User: The target is the DotD protein from Paracidovorax wautersii: MSDEQAVPATARIDIDYVGPVENATRLLSRRLGWDFNVAGKKRSEVIVSLRHEQQDSVTILRDIGTQCGQRCDVHVEVVEGGKSSVALSYRD

The starting design is a nanobody: QVQLVETGGGLVQPGGSLRLSCTASGFYISFAVMTWYRQAPGKQRELVAVINGFDGSTNYTDSVRGRFTISRDNTKNMVYLQMNSLKPEDTAVYYCNVKGRNSWGQGTQVTVSS

Co-folded model of the target and the binder:
Amino acid sequence: MSDEQAVPATARIDIDYVGPVENATRLLSRRLGWDFNVAGKKRSEVIVSLRHEQQDSVTILRDIGTQCGQRCDVHVEVVEGGKSSVALSYRD
Amino acid sequence: QVQLVETGGGLVQPGGSLRLSCTASGFYISFAVMTWYRQAPGKQRELVAVINGFDGSTNYTDSVRGRFTISRDNTKNMVYLQMNSLKPEDTAVYYCNVKGRNSWGQGTQVTVSS
Repeated sequence: MSDEQAVPATARIDIDYVGPVENATRLLSRRLGWDFNVAGKKRSEVIVSLRHEQQDSVTILRDIGTQCGQRCDVHVEVVEGGKSSVALSYRD
Repeated sequence: QVQLVETGGGLVQPGGSLRLSCTASGFYISFAVMTWYRQAPGKQRELVAVINGFDGSTNYTDSVRGRFTISRDNTKNMVYLQMNSLKPEDTAVYYCNVKGRNSWGQGTQVTVSS
């Protein structure tokens, strides 16, 4: 987190975003101070629509995963005492 | 509790500049859609500028495009409105807000007059 303070995963946040899944997932992971990895080959652009009020970040990440459908998966690993991570995996 | 505090207003001559600040507390602006509105006496509030805190995109009402710039500082949890080339019709109380909420501060008065 080089240029902004990390937001706790339990914070309640408002978000309104429409755009590529990779951008949404990367930006959210960066704001949490978590590692972000992308795996697999992107076949097409996956667009997500995120509209939340007073929502925790893990629930928002789950919503992204739901909107992926069969095109990708979002995996969240919370590590107490270590670095948590998010992985976006495109399906073949 | 969501709170928004606007500062930086004042009296300026036509053609002058002001920078408004909005300090947000109770939520993180880095995800939110933040807005500036203005309200002249006897008129409804009108949208001035929008910044999507998540992806940084901006938009403006036509009457201010090219003269006003919305920006943010996520570290300070602050939103700014740089107002250049001010005109008498820009005279209003300016408010910041977060999209989807009805939490208004007191605003800051901008008066543009000779």

How does it sit on the target?

Expert: Every structure and binding effect here is computed, not measured. Numbering runs sequentially along each chain and follows no antibody scheme.

The binder's Phe31 in CDR1 and Phe54 in CDR2 rest on a largely hydrophobic surface, formed by a target strand carrying Ile13, Ile15 and Tyr17 and a helix carrying Ala24, Leu27, Leu28 and Arg31. In CDR3, Lys99 and Arg101 form salt bridges with that strand's Asp16 and Asp14, respectively.

User: What does A32S+T58A do?

Expert: Binder Ala32 shares a backbone hydrogen bond with target Asp14, while Thr58 in CDR2 has no consistent contact. The pair is predicted to be harmful, so the start remains the working design. No reliable pose emerges, leaving the cause unclear.

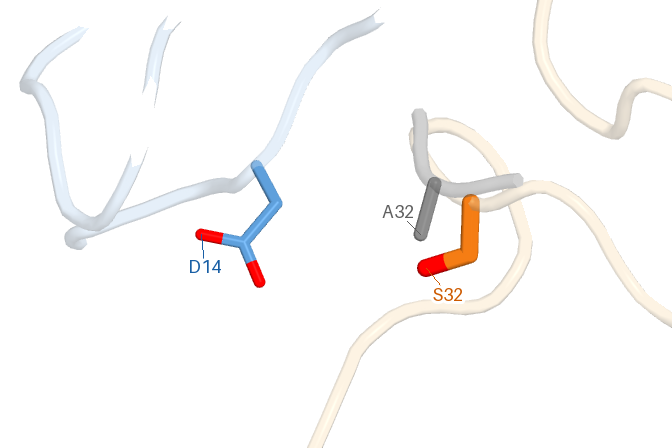
A32S near target Asp14, with the old side chain gray, the new one orange and the target's residues blue. The close-ups each come from a single predicted structure, whose polar contacts are dashed; only those that persist from model to model count as bonds in the text.

User: And R101E?

Expert: Binder Arg101 pairs with target Asp14. Predicted binding is reduced when its charge is reversed. The variant's placement is uncertain, but a glutamate would probably repel the aspartate that arginine attracts.

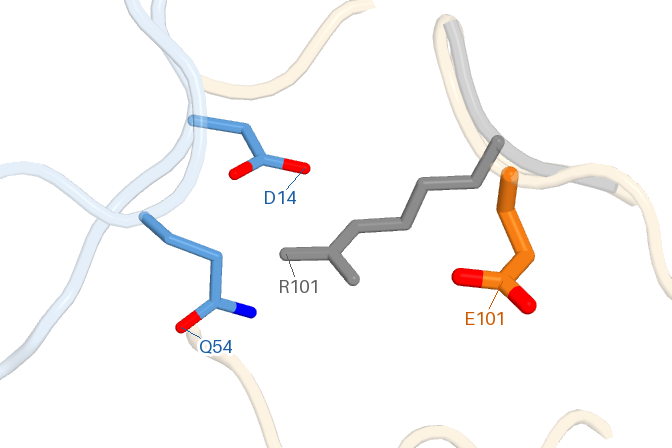
R101E laid onto the earlier pose, near target Asp14 and Gln54.

User: What about F31W?

Expert: Binder Phe31 nestles against target Val7, Ile13, Ile15, Leu28 and Arg31. The swap is predicted to be very damaging, and gives no dependable pose. Tryptophan's double ring may be too large for the space between strand and helix.

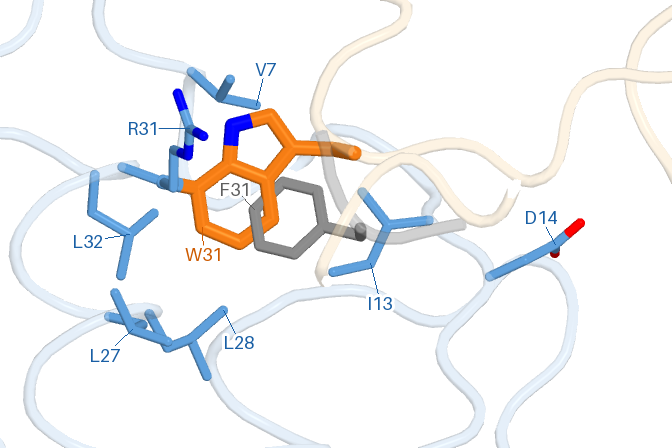
F31W among target Val7, Ile13, Leu28 and Arg31.

User: How does V33N+G53K fare?

Expert: Binder Val33 only grazes target Asp16, and binder Gly53 just brushes target Arg31. The combination is computed to be strongly unfavorable, and its contacts cannot be trusted. Lysine might crowd or repel the target arginine, though either swap could be responsible.

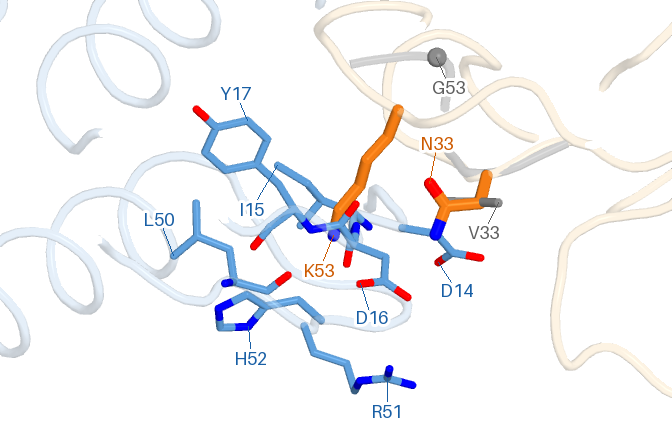
V33N+G53K laid onto the earlier pose, near target Asp14, Ile15, Asp16 and Tyr17.

User: What happens with F31Y?

Expert: This adds a hydroxyl to binder Phe31, whose neighbors include target Ile13, Ile15 and Leu28. Predicted binding is sharply reduced, with no settled pose. Like tryptophan, tyrosine adds bulk and a polar group, which this greasy site may be unable to accommodate.

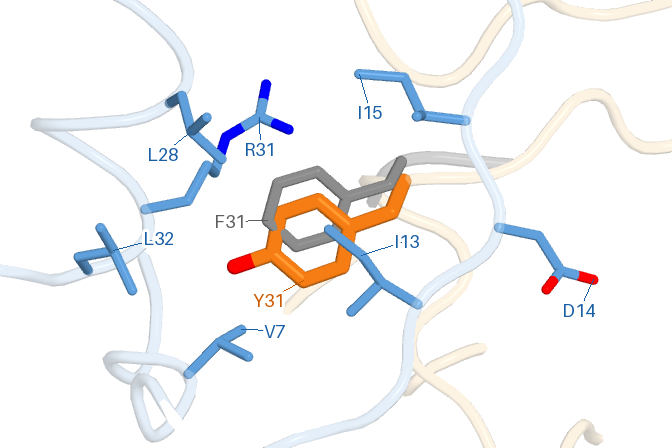
F31Y laid onto the earlier pose, among target Ile13, Ile15, Leu28 and Arg31.

User: And F31V+K99R?

Expert: This trial replaces the same binder ring along with Lys99, the partner of target Asp16. Predicted binding is improved, and both swaps enter the working design.

Binder Val31 still touches target Val7, Ile13 and Arg31, gives up Ile15 and Leu28, and gains a backbone-to-backbone hydrogen bond with Asp14. Binder Arg99 only skims target residues 14 to 16, and binder Arg101 loses its salt bridge. Valine is compact and favors an extended backbone, so it may let CDR1 settle against the target strand. Still, neither swap can be credited alone.

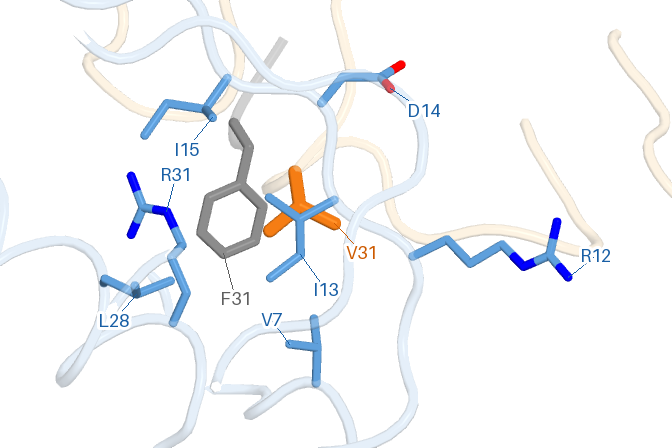
F31V among target Val7, Ile13, Asp14 and Arg31.

User: What does F54D do?

Expert: Binder Phe54 lies against target Ile15, Tyr17, Ala24, Leu27 and Leu28, and its backbone hydrogen-bonds to target Arg31. The swap is predicted to be severely harmful. No credible pose results, plausibly because aspartate covers little of this patch and its charge is costly to bury.

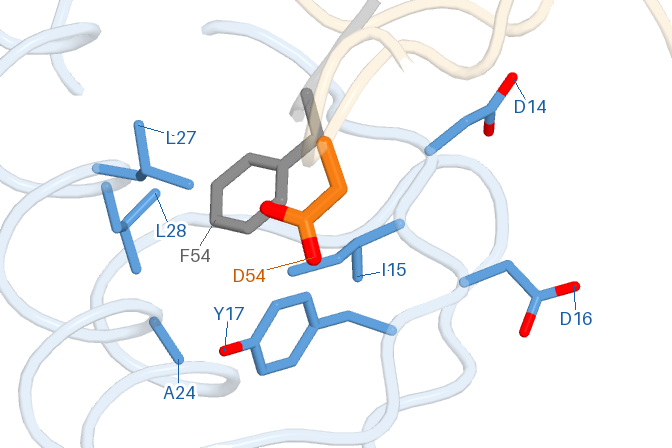
F54D laid onto the earlier pose, near target Ile15, Tyr17, Ala24, Leu27 and Leu28.

User: What about V98R?

Expert: Val98, in the binder's CDR3, has no lasting contact with the target. The swap is predicted to be highly advantageous and joins the working design.

Arg98 forms a salt bridge with target Asp14, hydrogen-bonds to the backbone of target Arg12 and leans on target Gln54. Elsewhere, binder Val33 gains packing and a backbone hydrogen bond with Asp14, and binder Arg99 gains a salt bridge with target Glu53. Arginine seems to supply the reach and charge that valine lacks, giving Asp14 a positive partner again and perhaps steadying the neighboring contacts.

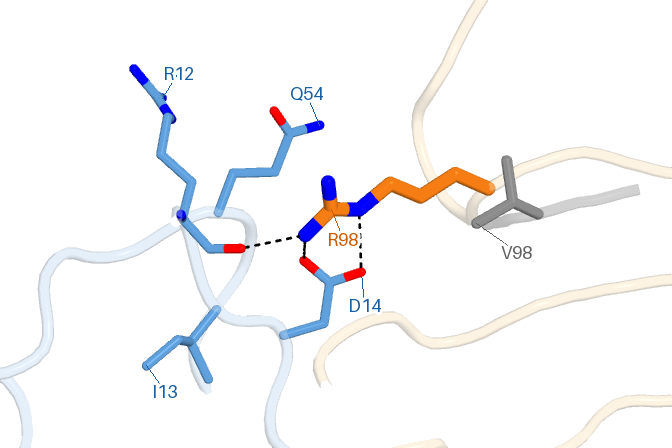
V98R beside target Arg12, Ile13, Asp14 and Gln54.

User: How does V33R+F54Q turn out?

Expert: Binder Val33 now sits against target Asp14, while binder Phe54 covers the hydrophobic patch. Together the swaps are computed to be very unfavorable, and the binder cannot be placed reliably. Glutamine probably suits the patch poorly, and arginine may crowd the strand, but their effects are not separated.

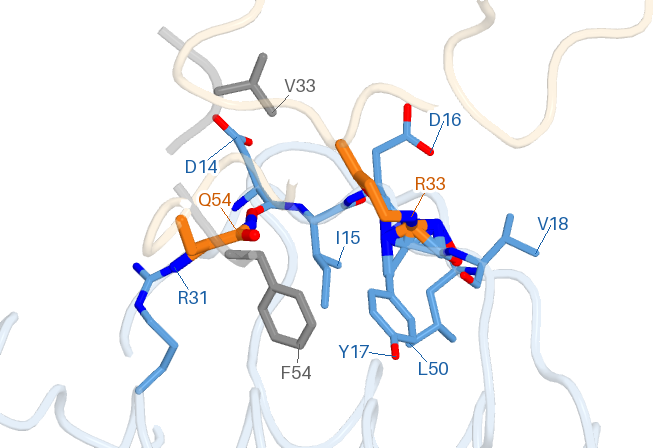
V33R+F54Q near target Asp14, Ile15, Asp16 and Tyr17.

User: And Y28R+F54Y?

Expert: Tyr28 in CDR1 rests on Val7 and Pro8 in a target loop, and binder Phe54 spans the strand and helix. Predicted binding is greatly reduced, with no trustworthy pose. An added hydroxyl may be unwelcome in the patch, or arginine may be a poor substitute for the ring on the loop, or both.

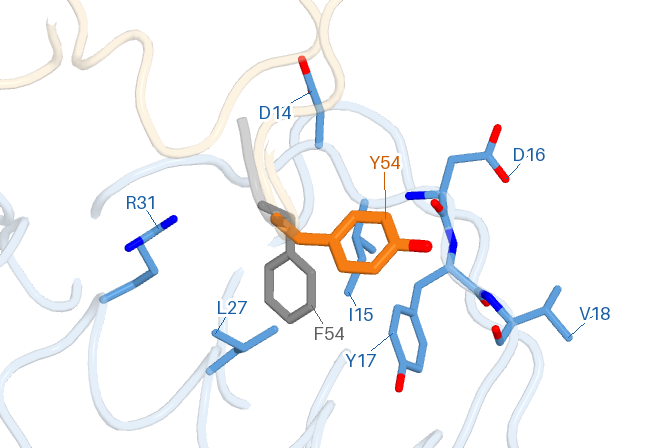
F54Y laid onto the earlier pose, near target Ile15, Tyr17, Leu27 and Arg31.

User: What comes of S30R+G53Q?

Expert: Binder Ser30 and Gly53 both hydrogen-bond to target Arg31 through their backbones. The pair is predicted to be highly damaging. Binder Arg30 bonds to the backbones of target Gln5 and Arg31, and binder Gln53 keeps the bond glycine makes, but binder Val31 loses touch with target Val7. The longer side chains may shift the loops, costing more than the new bonds return.

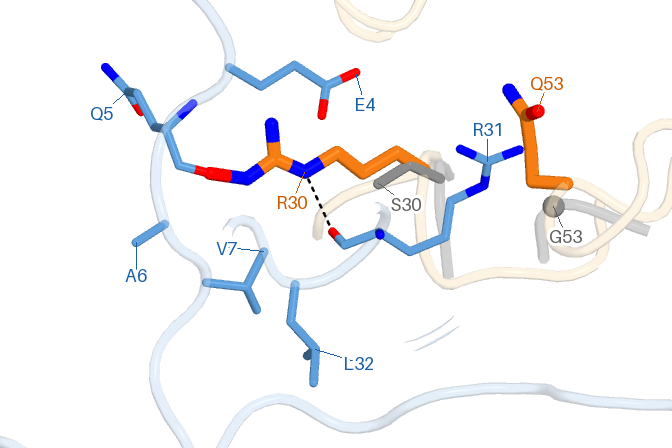
S30R+G53Q near target Gln5, Val7 and Arg31.

User: What does Y28M do?

Expert: Binder Tyr28 lies on target Val7 and Pro8. The swap is computed to be unfavorable. Methionine touches target Gln5 and Val7 but leaves Pro8. Aromatic rings often stack well on proline, which a flexible chain may fail to match.

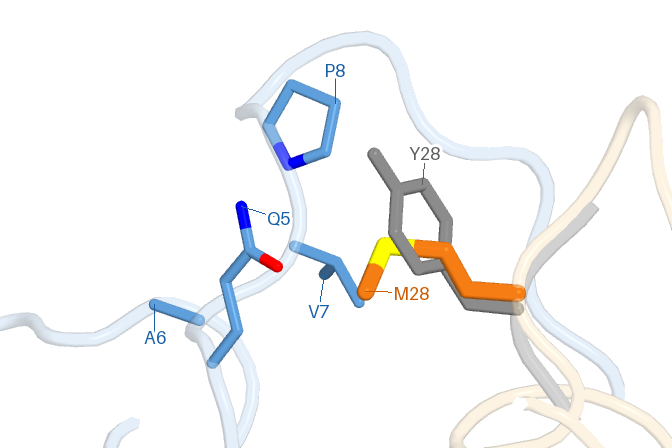
Y28M beside target Gln5, Ala6, Val7 and Pro8.

User: And S30D?

Expert: Binder Ser30 engages target Arg31 through its backbone. Predicted binding is reduced. Aspartate keeps that bond and adds contact with target Val7, so the contacts do not explain the loss. It forms no salt bridge with the nearby arginine.

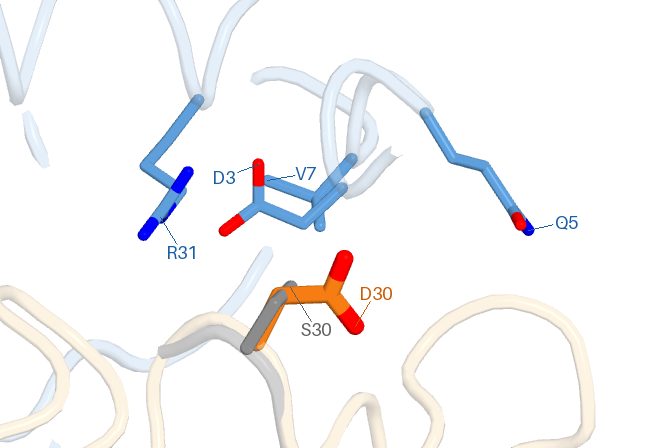
S30D near target Asp3, Gln5, Val7 and Arg31.

User: How about F54R+D55N?

Expert: Binder Phe54 fills the hydrophobic patch, and its neighbor Asp55 lightly touches target Tyr17 and Leu27. This trial is predicted to be very harmful and yields no clear pose. Placing a positive charge among leucines and near target Arg31 is a likely problem, although D55N may contribute.

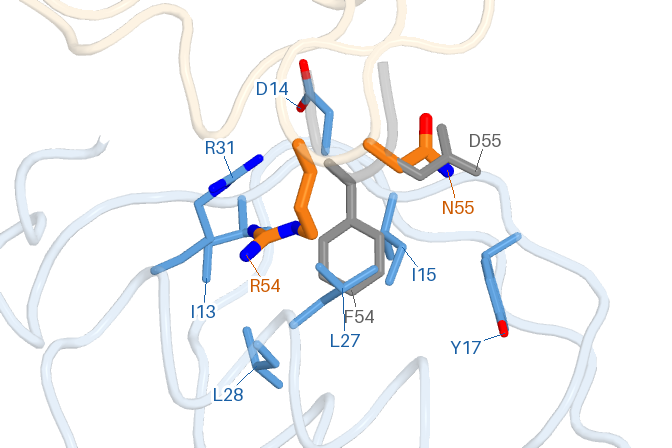
F54R+D55N laid onto the earlier pose, near target Tyr17, Leu27, Leu28 and Arg31.

User: What happens with R98Y?

Expert: Binder Arg98 reaches target Arg12, Asp14 and Gln54. Predicted binding is much reduced, and the pose becomes uncertain. Tyrosine is large but, like valine, cannot form a salt bridge, which suggests that size alone is insufficient here.

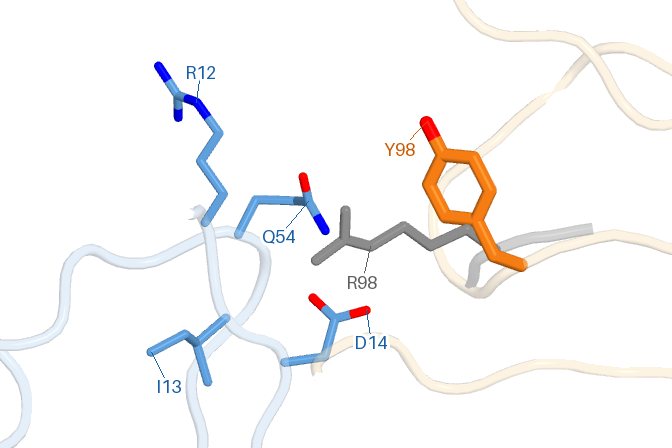
R98Y beside target Arg12, Ile13, Asp14 and Gln54.

User: And S30I+R99Y?

Expert: Binder Ser30 bonds to target Arg31, and in the working design binder Arg99 forms salt bridges with target Asp16 and Glu53. The swaps are computed to be strongly unfavorable, with no dependable placement. Losing those charge pairs is a plausible cause, but isoleucine's share is unknown.

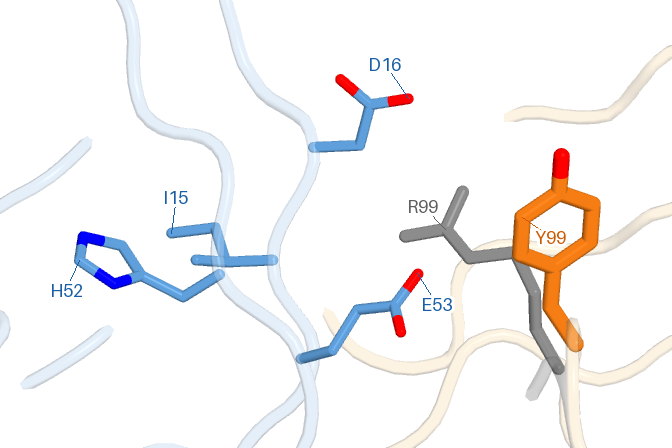
R99Y laid onto the earlier pose, near target Ile15, Asp16, His52 and Glu53.

User: What does G53N do?

Expert: The backbone of binder Gly53 bonds to target Arg31. The swap is predicted to be severely damaging. Asparagine keeps that bond and adds one to the backbone of target Asp14, but binder Phe54 loses its own backbone bond to Arg31. Glycine's small size or flexibility may let this loop seat properly, which would also fit the lysine and glutamine trials.

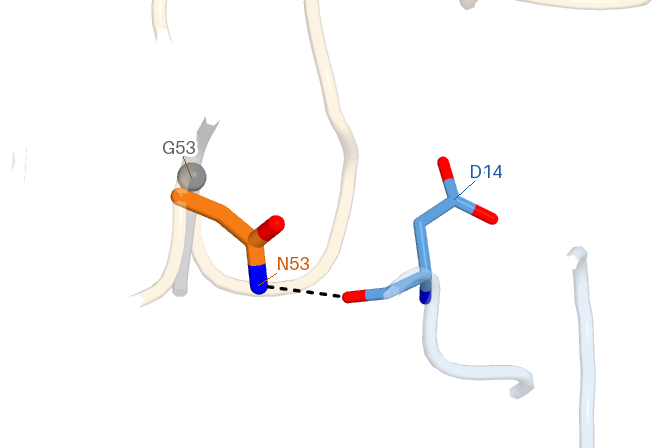
G53N beside target Asp14.

User: Which design is best overall?

Expert: It is F31V+V98R+K99R, with a confidently modelled interface and greatly improved predicted binding over the start: QVQLVETGGGLVQPGGSLRLSCTASGFYISVAVMTWYRQAPGKQRELVAVINGFDGSTNYTDSVRGRFTISRDNTKNMVYLQMNSLKPEDTAVYYCNRRGRNSWGQGTQVTVSS

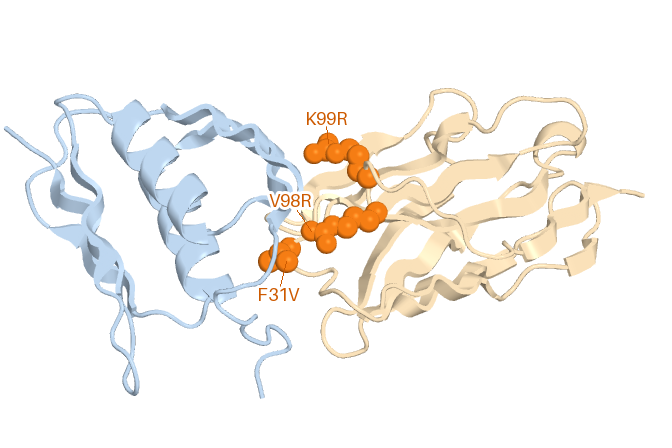
The whole final complex, with the target pale blue, the binder pale orange and the side chains changed by F31V+V98R+K99R as orange spheres.

User: What does this target want from a binder?

Expert: The predictions favor closely fitted nonpolar side chains on the target's hydrophobic surface. That means binder Phe54 across the strand and helix, Tyr28 on the loop, and a compact residue at binder position 31, where valine appears only together with K99R. Backbone hydrogen bonds complete the fit, from binder Val31 and Val33 to target Asp14, and from binder Ser30, Gly53 and Phe54 to target Arg31.

They also favor long, positive side chains facing the target's acids. Binder Arg98 at target Asp14 has the clearest support, with binder Arg99 alongside it at target Asp16 and Glu53.

On the binder, they argue against larger rings at 31, polar or charged replacements at 54, any side chain at 53, replacing Ser30 or Tyr28, and removing or reversing CDR3's positive charges. An extra hydrogen bond is not expected to help if it disturbs the contacts around it.